# A helical minibinder against a hemerythrin-like domain

The target is a hemerythrin-like domain-containing protein from the fungal family Aspergillaceae, and the sequence shown may be one domain of it. Its partner is a designed minibinder of 83 residues.

Target sequence: MANHSSSFLPPLSNQEFKLYNRMADKMQGLHQWFRVRWNIIYDVAESSRRPAGMSIKSYLNMCLEFCENLETHHEIEEIRVFPYLARRMPAFANKDELIKQHKVIHKGLERFESHVRNCLRGNADIRWDEIKDILDSFGTTLWDHLDDEVRELGAEQTRKYWSKEEMTRMPM

Starting binder: MTRSERSARAVTKETLRINRELALKPGTSEEDVRVFLSGWFRGEQYPVLISQAAAAGDDETVARLVAENAELMAALNERFKGF

The two are predicted to dock like this:
């Protein structure tokens, strides 16, 4: 039976920590793509100027790529990743904070994607303040989520729910 | 944008499309879900690695990773073709 409180668990060796932290490390790496892209997208909008070395069309396509990548990443998590983890780990259950964060982010991404597509189709001129406002509507939730998800996959959490043998066989 | 960067974007778009389609296919058996999760978690790394190699101008690494990703996608498609 897995331990119920981390205050009673012995310290992990470096090797044990790497094993138990494996999913968090990989997810952190995946999240860095979103962080880097967000910063580029947001800094341009905040500056209210055309990005250096990039056409407006290229910028807008980067925005669409960001939306599509993040939406698909979250959808696969909801369909397969979270249900698998939720069998043992409460943080990944449908009623919990991670899913609620996904809903807020999804709404923001729909607004952002729609606005960007209108600009690409020539139905609207670029309004940098409008892009910034949309990003601000979900940005804090996104950044909190990127941290919270990785923390819930971290060794401190996984050691409560999975044995070393089970972690070795973890598909993720 | 360089040729390698265009290739990286094309691979990313196709990889996302395939992974989403596959996520909808696995049955409920533990084995099917584990195979999908293993393949997806490996596959999700490829867009990141390809983008990094493309930004570094390492065209040989881009080509190798594109081929590896294609092999993984084909293997996953074959595994789940009857679902």
């Amino acid at each position: 039976m897995a331990n119920h409180s981390s205050s009673f668990l012995p310290p992990l060796s470096n090797q044990e920590f790497k094993l138990y932290n494996r999913m968090a490390d990989k997810m952190q790496g995946l999240h860095q793509w979103f962080r880097v892209r967000w910063n580029i997208i947001y800094d341009v909008a905040e500056s209210s100027r055309r990005p250096a070395g990039m056409s407006i069309k290229s910028y807008l396509n980067m925005c669409l790529e960001f939306c599509e990548n993040l939406e698909t990443h979250h959808e696969i998590e909801e369909i397969r990743v979270f249900p698998y983890l939720a069998r043992r780990m409460p943080a990944f259950a449908n009623k919990d904070e991670l899913i609620k964060q996904h809903k807020v982010i999804h709404k923001g991404l729909e607004r952002f994607e729609s606005h960007v597509r209108n600009c690409l189709r020539g139905n609207a001129d670029i309004r940098w303040d409008e892009i910034k406002d949309i990003l601000d509507s979900f940005g804090t939730t996104l950044w909190d989520h990127l941290d919270d998800e990785v923390r819930e996959l971290g060794a401190e959490q996984t050691r409560k729910y999975w044995s070393k043998e089970e972690m070795t066989r973890m598909p993720m | 944008m360089t040729r390698s960067e265009r290739s990286a974007r094309a691979v990313t778009k196709e990889t996302l499309r395939i992974n989403r389609e596959l996520a909808l296919k696995p049955g409920t058996s533990e084995e099917d879900v584990r195979v999908f999760l293993s393949g997806w978690f490996r596959g999700e790394q490829y867009p990141v690695l390809i983008s990094q190699a493309a930004a570094a101008g390492d065209d040989e690494t881009v080509a190798r990773l594109v081929a590896e990703n294609a092999e993984l996608m084909a293997a996953l498609n074959e595994r789940f073709k009857g679902f």

The site is largely helical. One stretch of the target presents K26, L30, W33 and F34, another runs from E65 past I76 and R80 to R87, and the end of the chain adds R169 to M172. The binder meets this surface with its first two helices and the loop between them.

Every structure here is predicted, and every verdict on binding is computed from those structures rather than measured. Each step makes one or two mutations in the parent, the best design so far, and only a variant that outranks the parent replaces it.

## The surface around target I76, R80 and Y84

Step 1 combines L24E and W40I, and the predicted outcome is a large loss of binding. In the parent, binder L24 rests on target I79, and binder W40 lies across target H73, I76 and V81. The variant cannot be placed on the target with confidence, so its contacts are unknown. A charge beside a nonpolar residue and the removal of a broad indole ring could each be costly, but their effects cannot be separated.

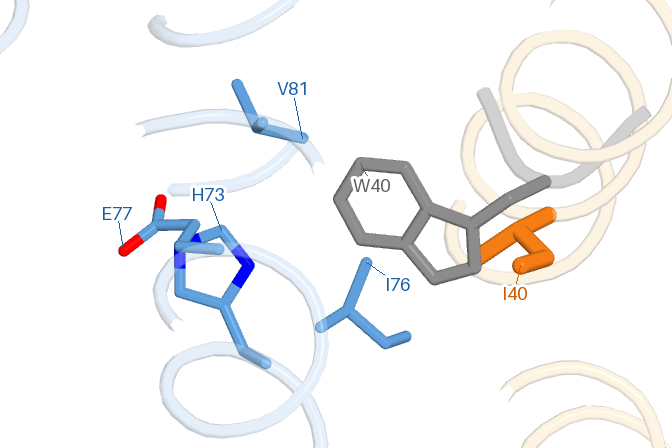
W40I beside target H73, I76, E77 and V81, with the old side chain gray, the new one orange and the target's residues blue. Here and below, any dashes link polar atoms that lie close in one sampled model; a bond that most other predictions lack is treated as absent in the text.

In step 2, the R34E variant shows essentially unchanged predicted binding. Binder R34 hydrogen-bonds to target Y84 and to the backbone of target R169, but also lies near the positive charge of R169. Glutamate gives up both the backbone bond and the repulsion, while keeping the Y84 bond and contact with target P171. The changes may offset one another, and the parent keeps its arginine.

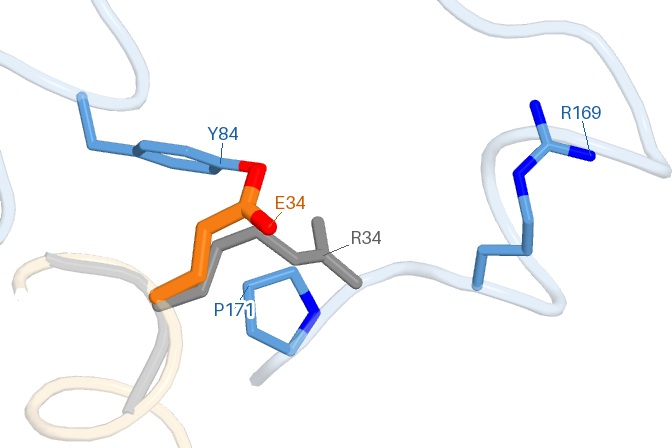
R34E with target Y84, R169 and P171.

G27M, in step 3, appears strongly beneficial to predicted binding. Glycine in the binder's loop only grazes target R80, whereas methionine lies against it. Arginine has a hydrocarbon stem beneath its charged tip, and covering part of this long side chain is a plausible source of the gain. G27M is carried forward.

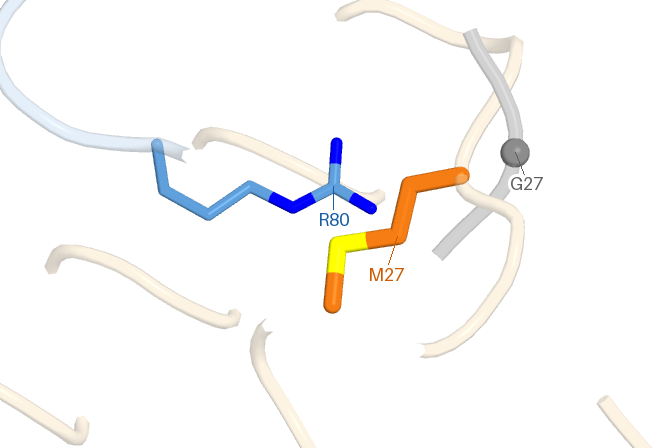
G27M next to target R80.

Carrying P26A and F36I in step 4, the modelled complex appears far less stable than the parent's. Binder position 26 makes only glancing contact with target R80 as either proline or alanine. Binder F36 covers target I76 and R80, but isoleucine finds no steady partner, and binder R34 loses its hydrogen bonds to the target. The missing ring is a likely cause, although a loop loosened by the loss of proline may contribute.

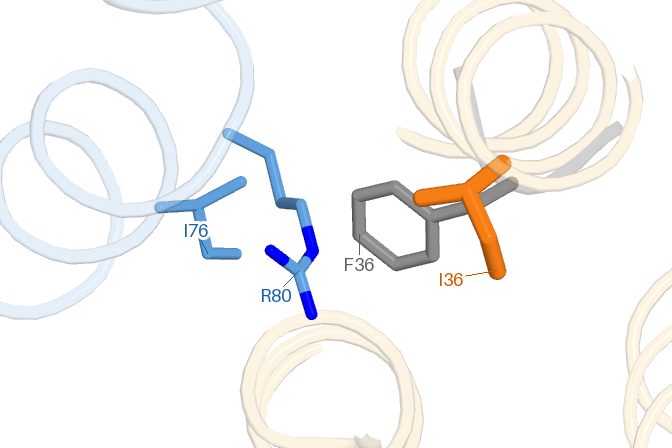
F36I with target I76 and R80.

In step 5, L37K is predicted to be a strongly affinity-reducing change. Binder L37 sits among target R80, V81, Y84 and P171, and lysine reaches the same neighbours. It does, however, bring a positive charge into a largely nonpolar pocket beside an arginine, which probably explains the penalty. Elsewhere, binder R34 loses its hydrogen bonds and binder R9 its salt bridge to target E65.

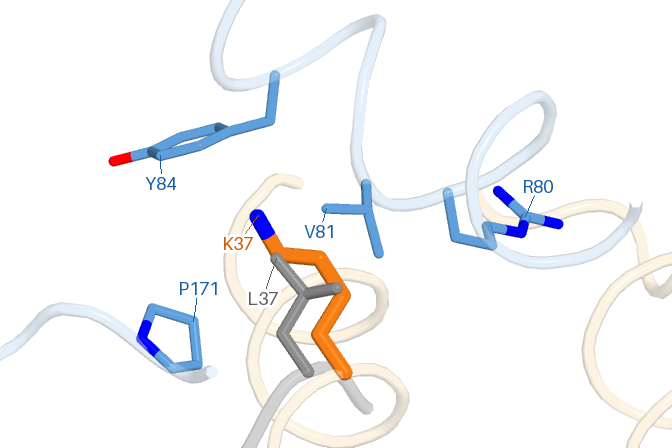
L37K among target R80, V81, Y84 and P171.

The predicted outcome of F36L, in step 6, is a loss of binding. Leucine still meets target R80 but no longer reaches I76, and binder R34 slips away from target P171. With no second mutation involved, the result suggests that hydrophobic character alone is insufficient here. Phenylalanine spans I76 and R80, which neither aliphatic replacement does, and it stays in the parent.

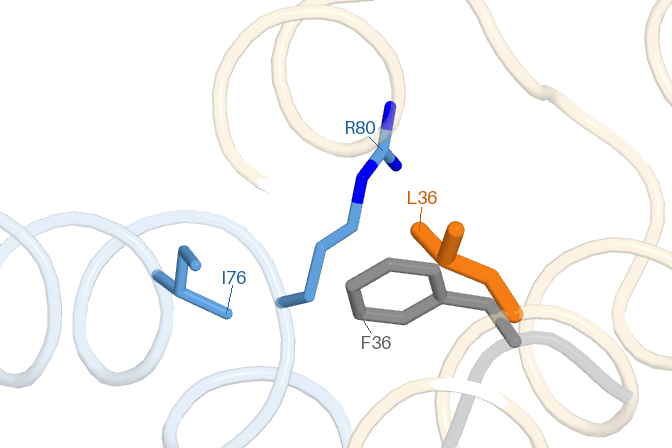
F36L beside target I76 and R80.

In step 7, the variant with M27Q and R42I shows much the same computed binding, and is set aside. Glutamine at binder position 27 lies against target R80 as methionine does, while binder position 42 has no lasting target contact before or after. The loop may therefore need a side chain that reaches R80 more than it needs methionine in particular.

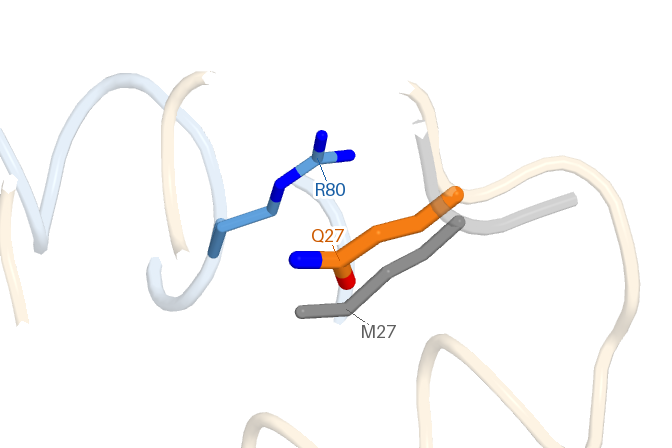
M27Q in the binder's loop, with target R80.

## The first helix and target F34 to E75

L16F, in step 8, appears beneficial to modelled binding. Binder L16 contacts target N69 and T72, and phenylalanine keeps both while extending to target F34. The larger ring thus links two helical stretches of the target and gains an aromatic neighbour. This plausibly outweighs the packing lost between binder R20 and target E75. L16F joins G27M in the parent.

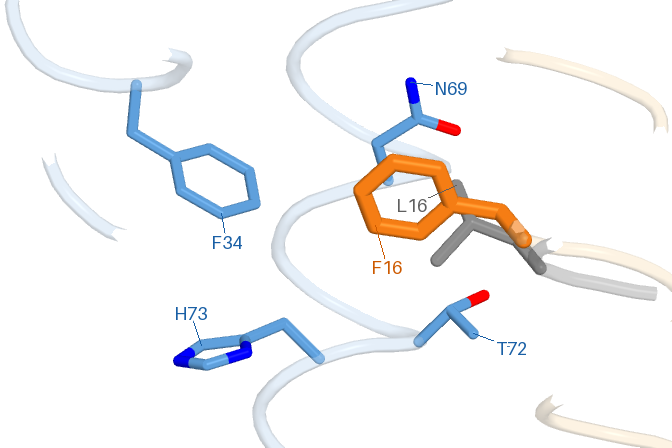
L16F with target F34, N69, T72 and H73.

With F16W and R20K in step 9, the predicted complex appears less stable than the parent's. Tryptophan retains target F34, N69 and T72 as neighbours, and lysine preserves both the contact with target T72 and the salt bridge to E75. The contacts do not explain the decline, and neither mutation can be singled out.

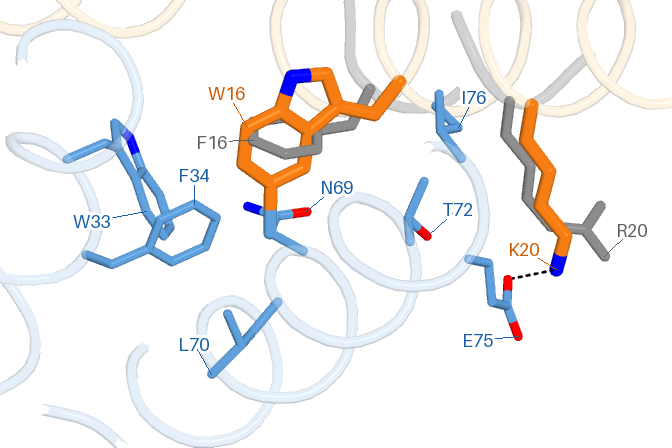
F16W and R20K near target residues including F34, N69, T72 and E75.

## The flanks of the interface

In step 10, F41Y is computed to be an affinity-neutral change. Binder F41 lies against target M23, K26, M27 and M172. Tyrosine keeps these, adds target L30 and forms a hydrogen bond to the backbone of target M23, while other contacts along the second helix come and go. The new bond may do little more than repay the cost of taking a hydroxyl out of water. The parent is retained.

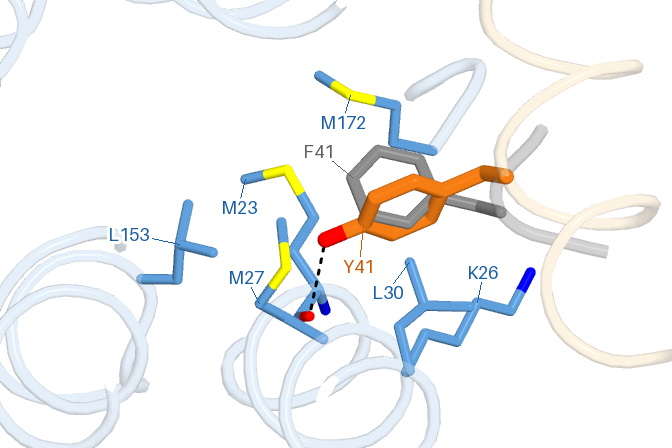
F41Y with target M23, K26, M27, L30 and M172.

The outcome of E30Q, in step 11, is no real change in predicted binding. Binder E30 forms a salt bridge with target R87 and leans on target Y84. Glutamine loses the Y84 contact and holds R87 through a hydrogen bond. A neutral polar partner seems to serve about as well as a charged one, and the mutation is not kept.

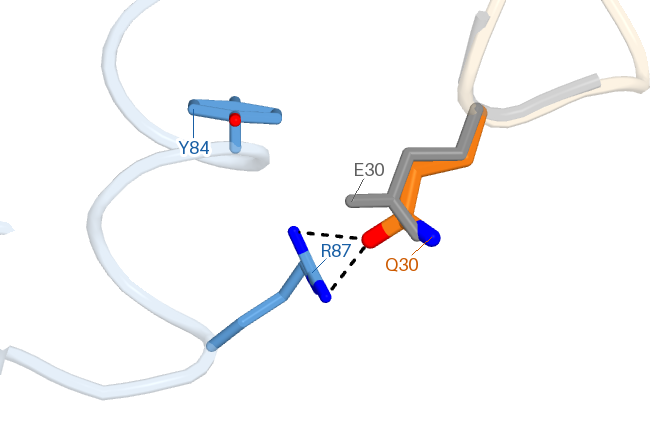
E30Q beside target Y84 and R87.

In step 12, the R17K variant shows unchanged binding in the prediction. Neither side chain at this position on the binder's first helix engages the target steadily, and the charge is conserved, so there is little reason to expect a difference. The parent keeps R17.

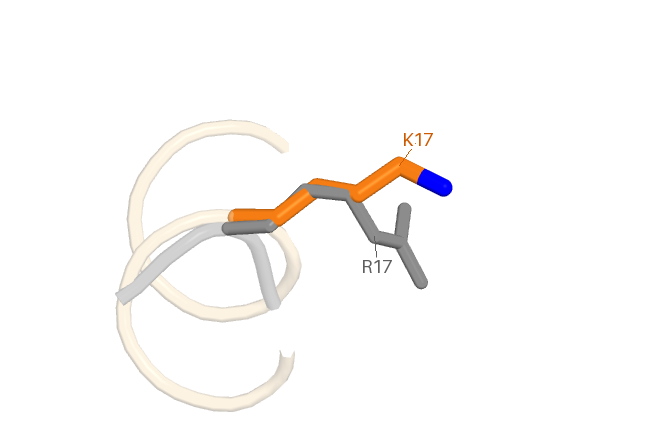
R17K, with no target residue near enough to be drawn.

Together, F41V and P47V in step 13 appear beneficial to predicted binding. The smaller valine at binder position 41 keeps target K26 and M172 but lets go of target M23 and M27. At binder position 47, valine settles against target W33, which proline only brushes. Binder Q45 and V48 also gain contact with target L30, and binder S51 hydrogen-bonds to W33, though some packing is lost elsewhere. Replacing a proline within a helix may let this segment seat better, but neither mutation is tested alone. Both pass into the parent.

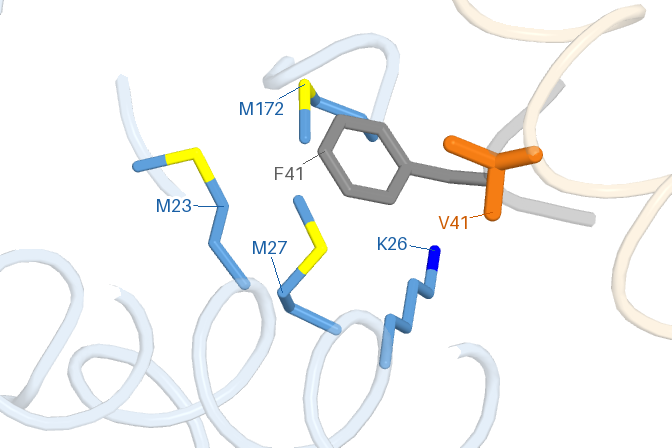
F41V with target M23, K26, M27 and M172.

Carrying V48M in step 14, the modelled complex appears as stable as the parent's. Binder V48 touches target L30, whereas the longer methionine reaches target Q32 and W33 instead. One patch of contact seems to be traded for another of similar worth, and valine remains.

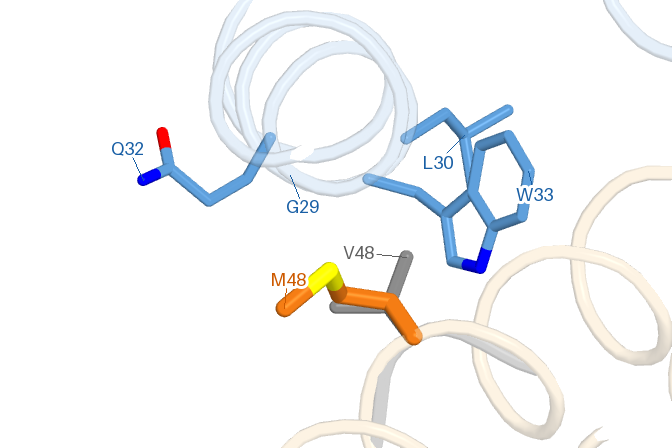
V48M near target G29, L30, Q32 and W33.

In step 15, R34W is expected to be an affinity-neutral change. Tryptophan preserves the hydrogen bond to the backbone of target R169 and the contact with P171, but leaves target Y84 for M170. As with glutamate earlier, a very different side chain finds its own set of partners, which suggests a permissive position. The parent is unchanged.

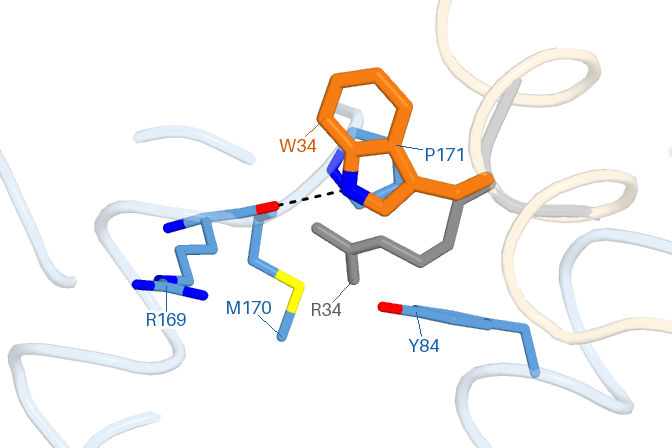
R34W with target Y84, R169, M170 and P171.

The outcome of M27Y with V48D, in step 16, is no real change in computed binding. Tyrosine in the binder's loop keeps the packing against target R80 and adds hydrogen bonds to it. Aspartate at binder position 48 loses target L30 and only skims G29, Q32 and W33. A gain at one site could mask a loss at the other, or both effects could be small. Neither mutation is kept.

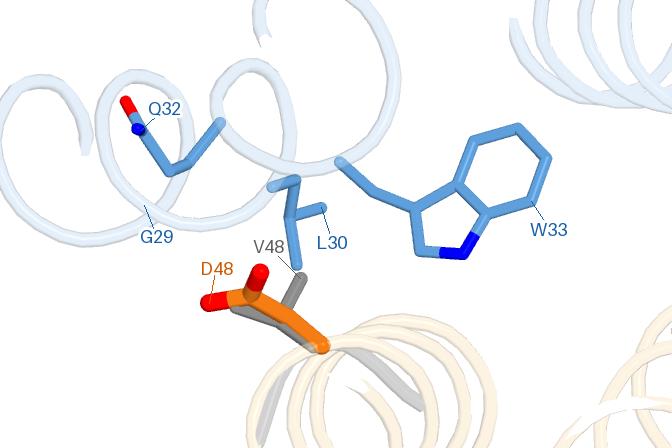
V48D near target G29, L30, Q32 and W33.

## The acidic edge at target E65 and E75

In step 17, the variant with R9S and N19L shows about the same predicted binding. Serine is too short to replace the salt bridge from binder R9 to target E65, and binder position 19 stays at the fringe of target I76. Contacts also shift along the second helix, where binder W40 loses target H73 and E77 and binder E44 gains packing against H73. The salt bridge seems dispensable in this setting, but the variant does not displace the parent.

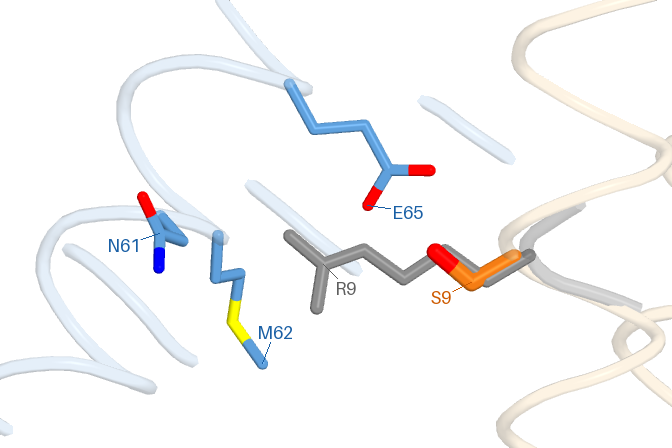
R9S with target N61, M62 and E65.

R9K and R20L, in step 18, appear inconsequential for predicted binding. Lysine at binder position 9 makes only faint contact with target N61 and E65. Leucine at position 20 gives up the ion pair with target E75 and instead lies against T72, E75 and I76. Both salt bridges are therefore lost without evident cost, perhaps because water competes for such pairs or because the new packing compensates. The parent stands.

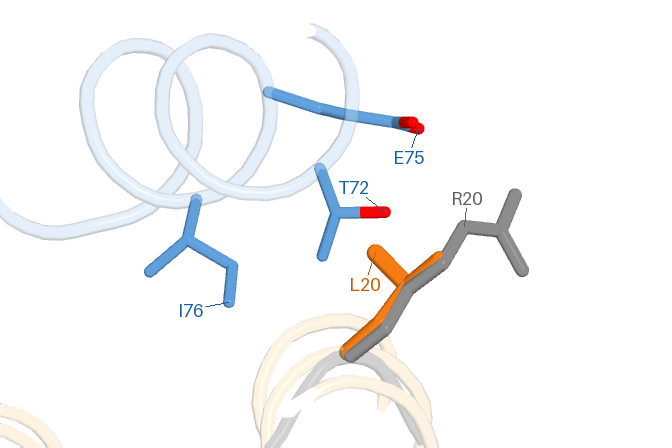
R20L beside target T72, E75 and I76.

## What the target asks of a binder

The best design overall is the variant from step 13, which carries L16F, G27M, F41V and P47V. Its predicted binding is far better than that of the start, and its interface is modelled with confidence.

Final binder: MTRSERSARAVTKETFRINRELALKPMTSEEDVRVFLSGWVRGEQYVVLISQAAAAGDDETVARLVAENAELMAALNERFKGF

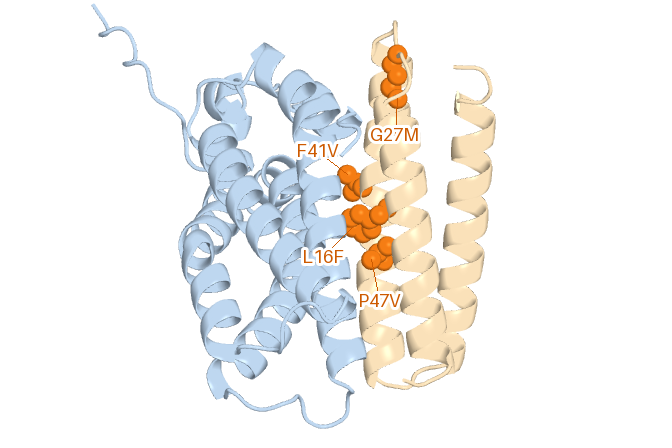
The whole final complex, with the target pale blue, the binder pale orange and the side chains that differ from the start as orange spheres.

The predictions favor a nonpolar core on the binder's second helix. Position 36 does best with phenylalanine spanning target I76 and R80, and position 37 with leucine among target R80, V81, Y84 and P171. Binder W40 covers a broad patch around target H73, I76 and V81 and is worth keeping, although its replacement is tested only alongside L24E.

Around that core, they favor phenylalanine at binder position 16, reaching target F34, and a side chain at position 27 long enough to lie against target R80. Methionine serves there, and glutamine and tyrosine are tolerated in paired mutations. Valines at binder positions 41 and 47 are favored as a pair, with V47 meeting target W33.

Changes to avoid are lysine at binder position 37, a smaller aliphatic residue at 36, glycine at 27, and the pairings of L24E with W40I and of F16W with R20K. Binder positions 9, 17, 30, 34 and 48 accept the replacements tried. On this surface, predicted affinity appears to depend more on well-fitted nonpolar side chains than on any one salt bridge or hydrogen bond at the rim.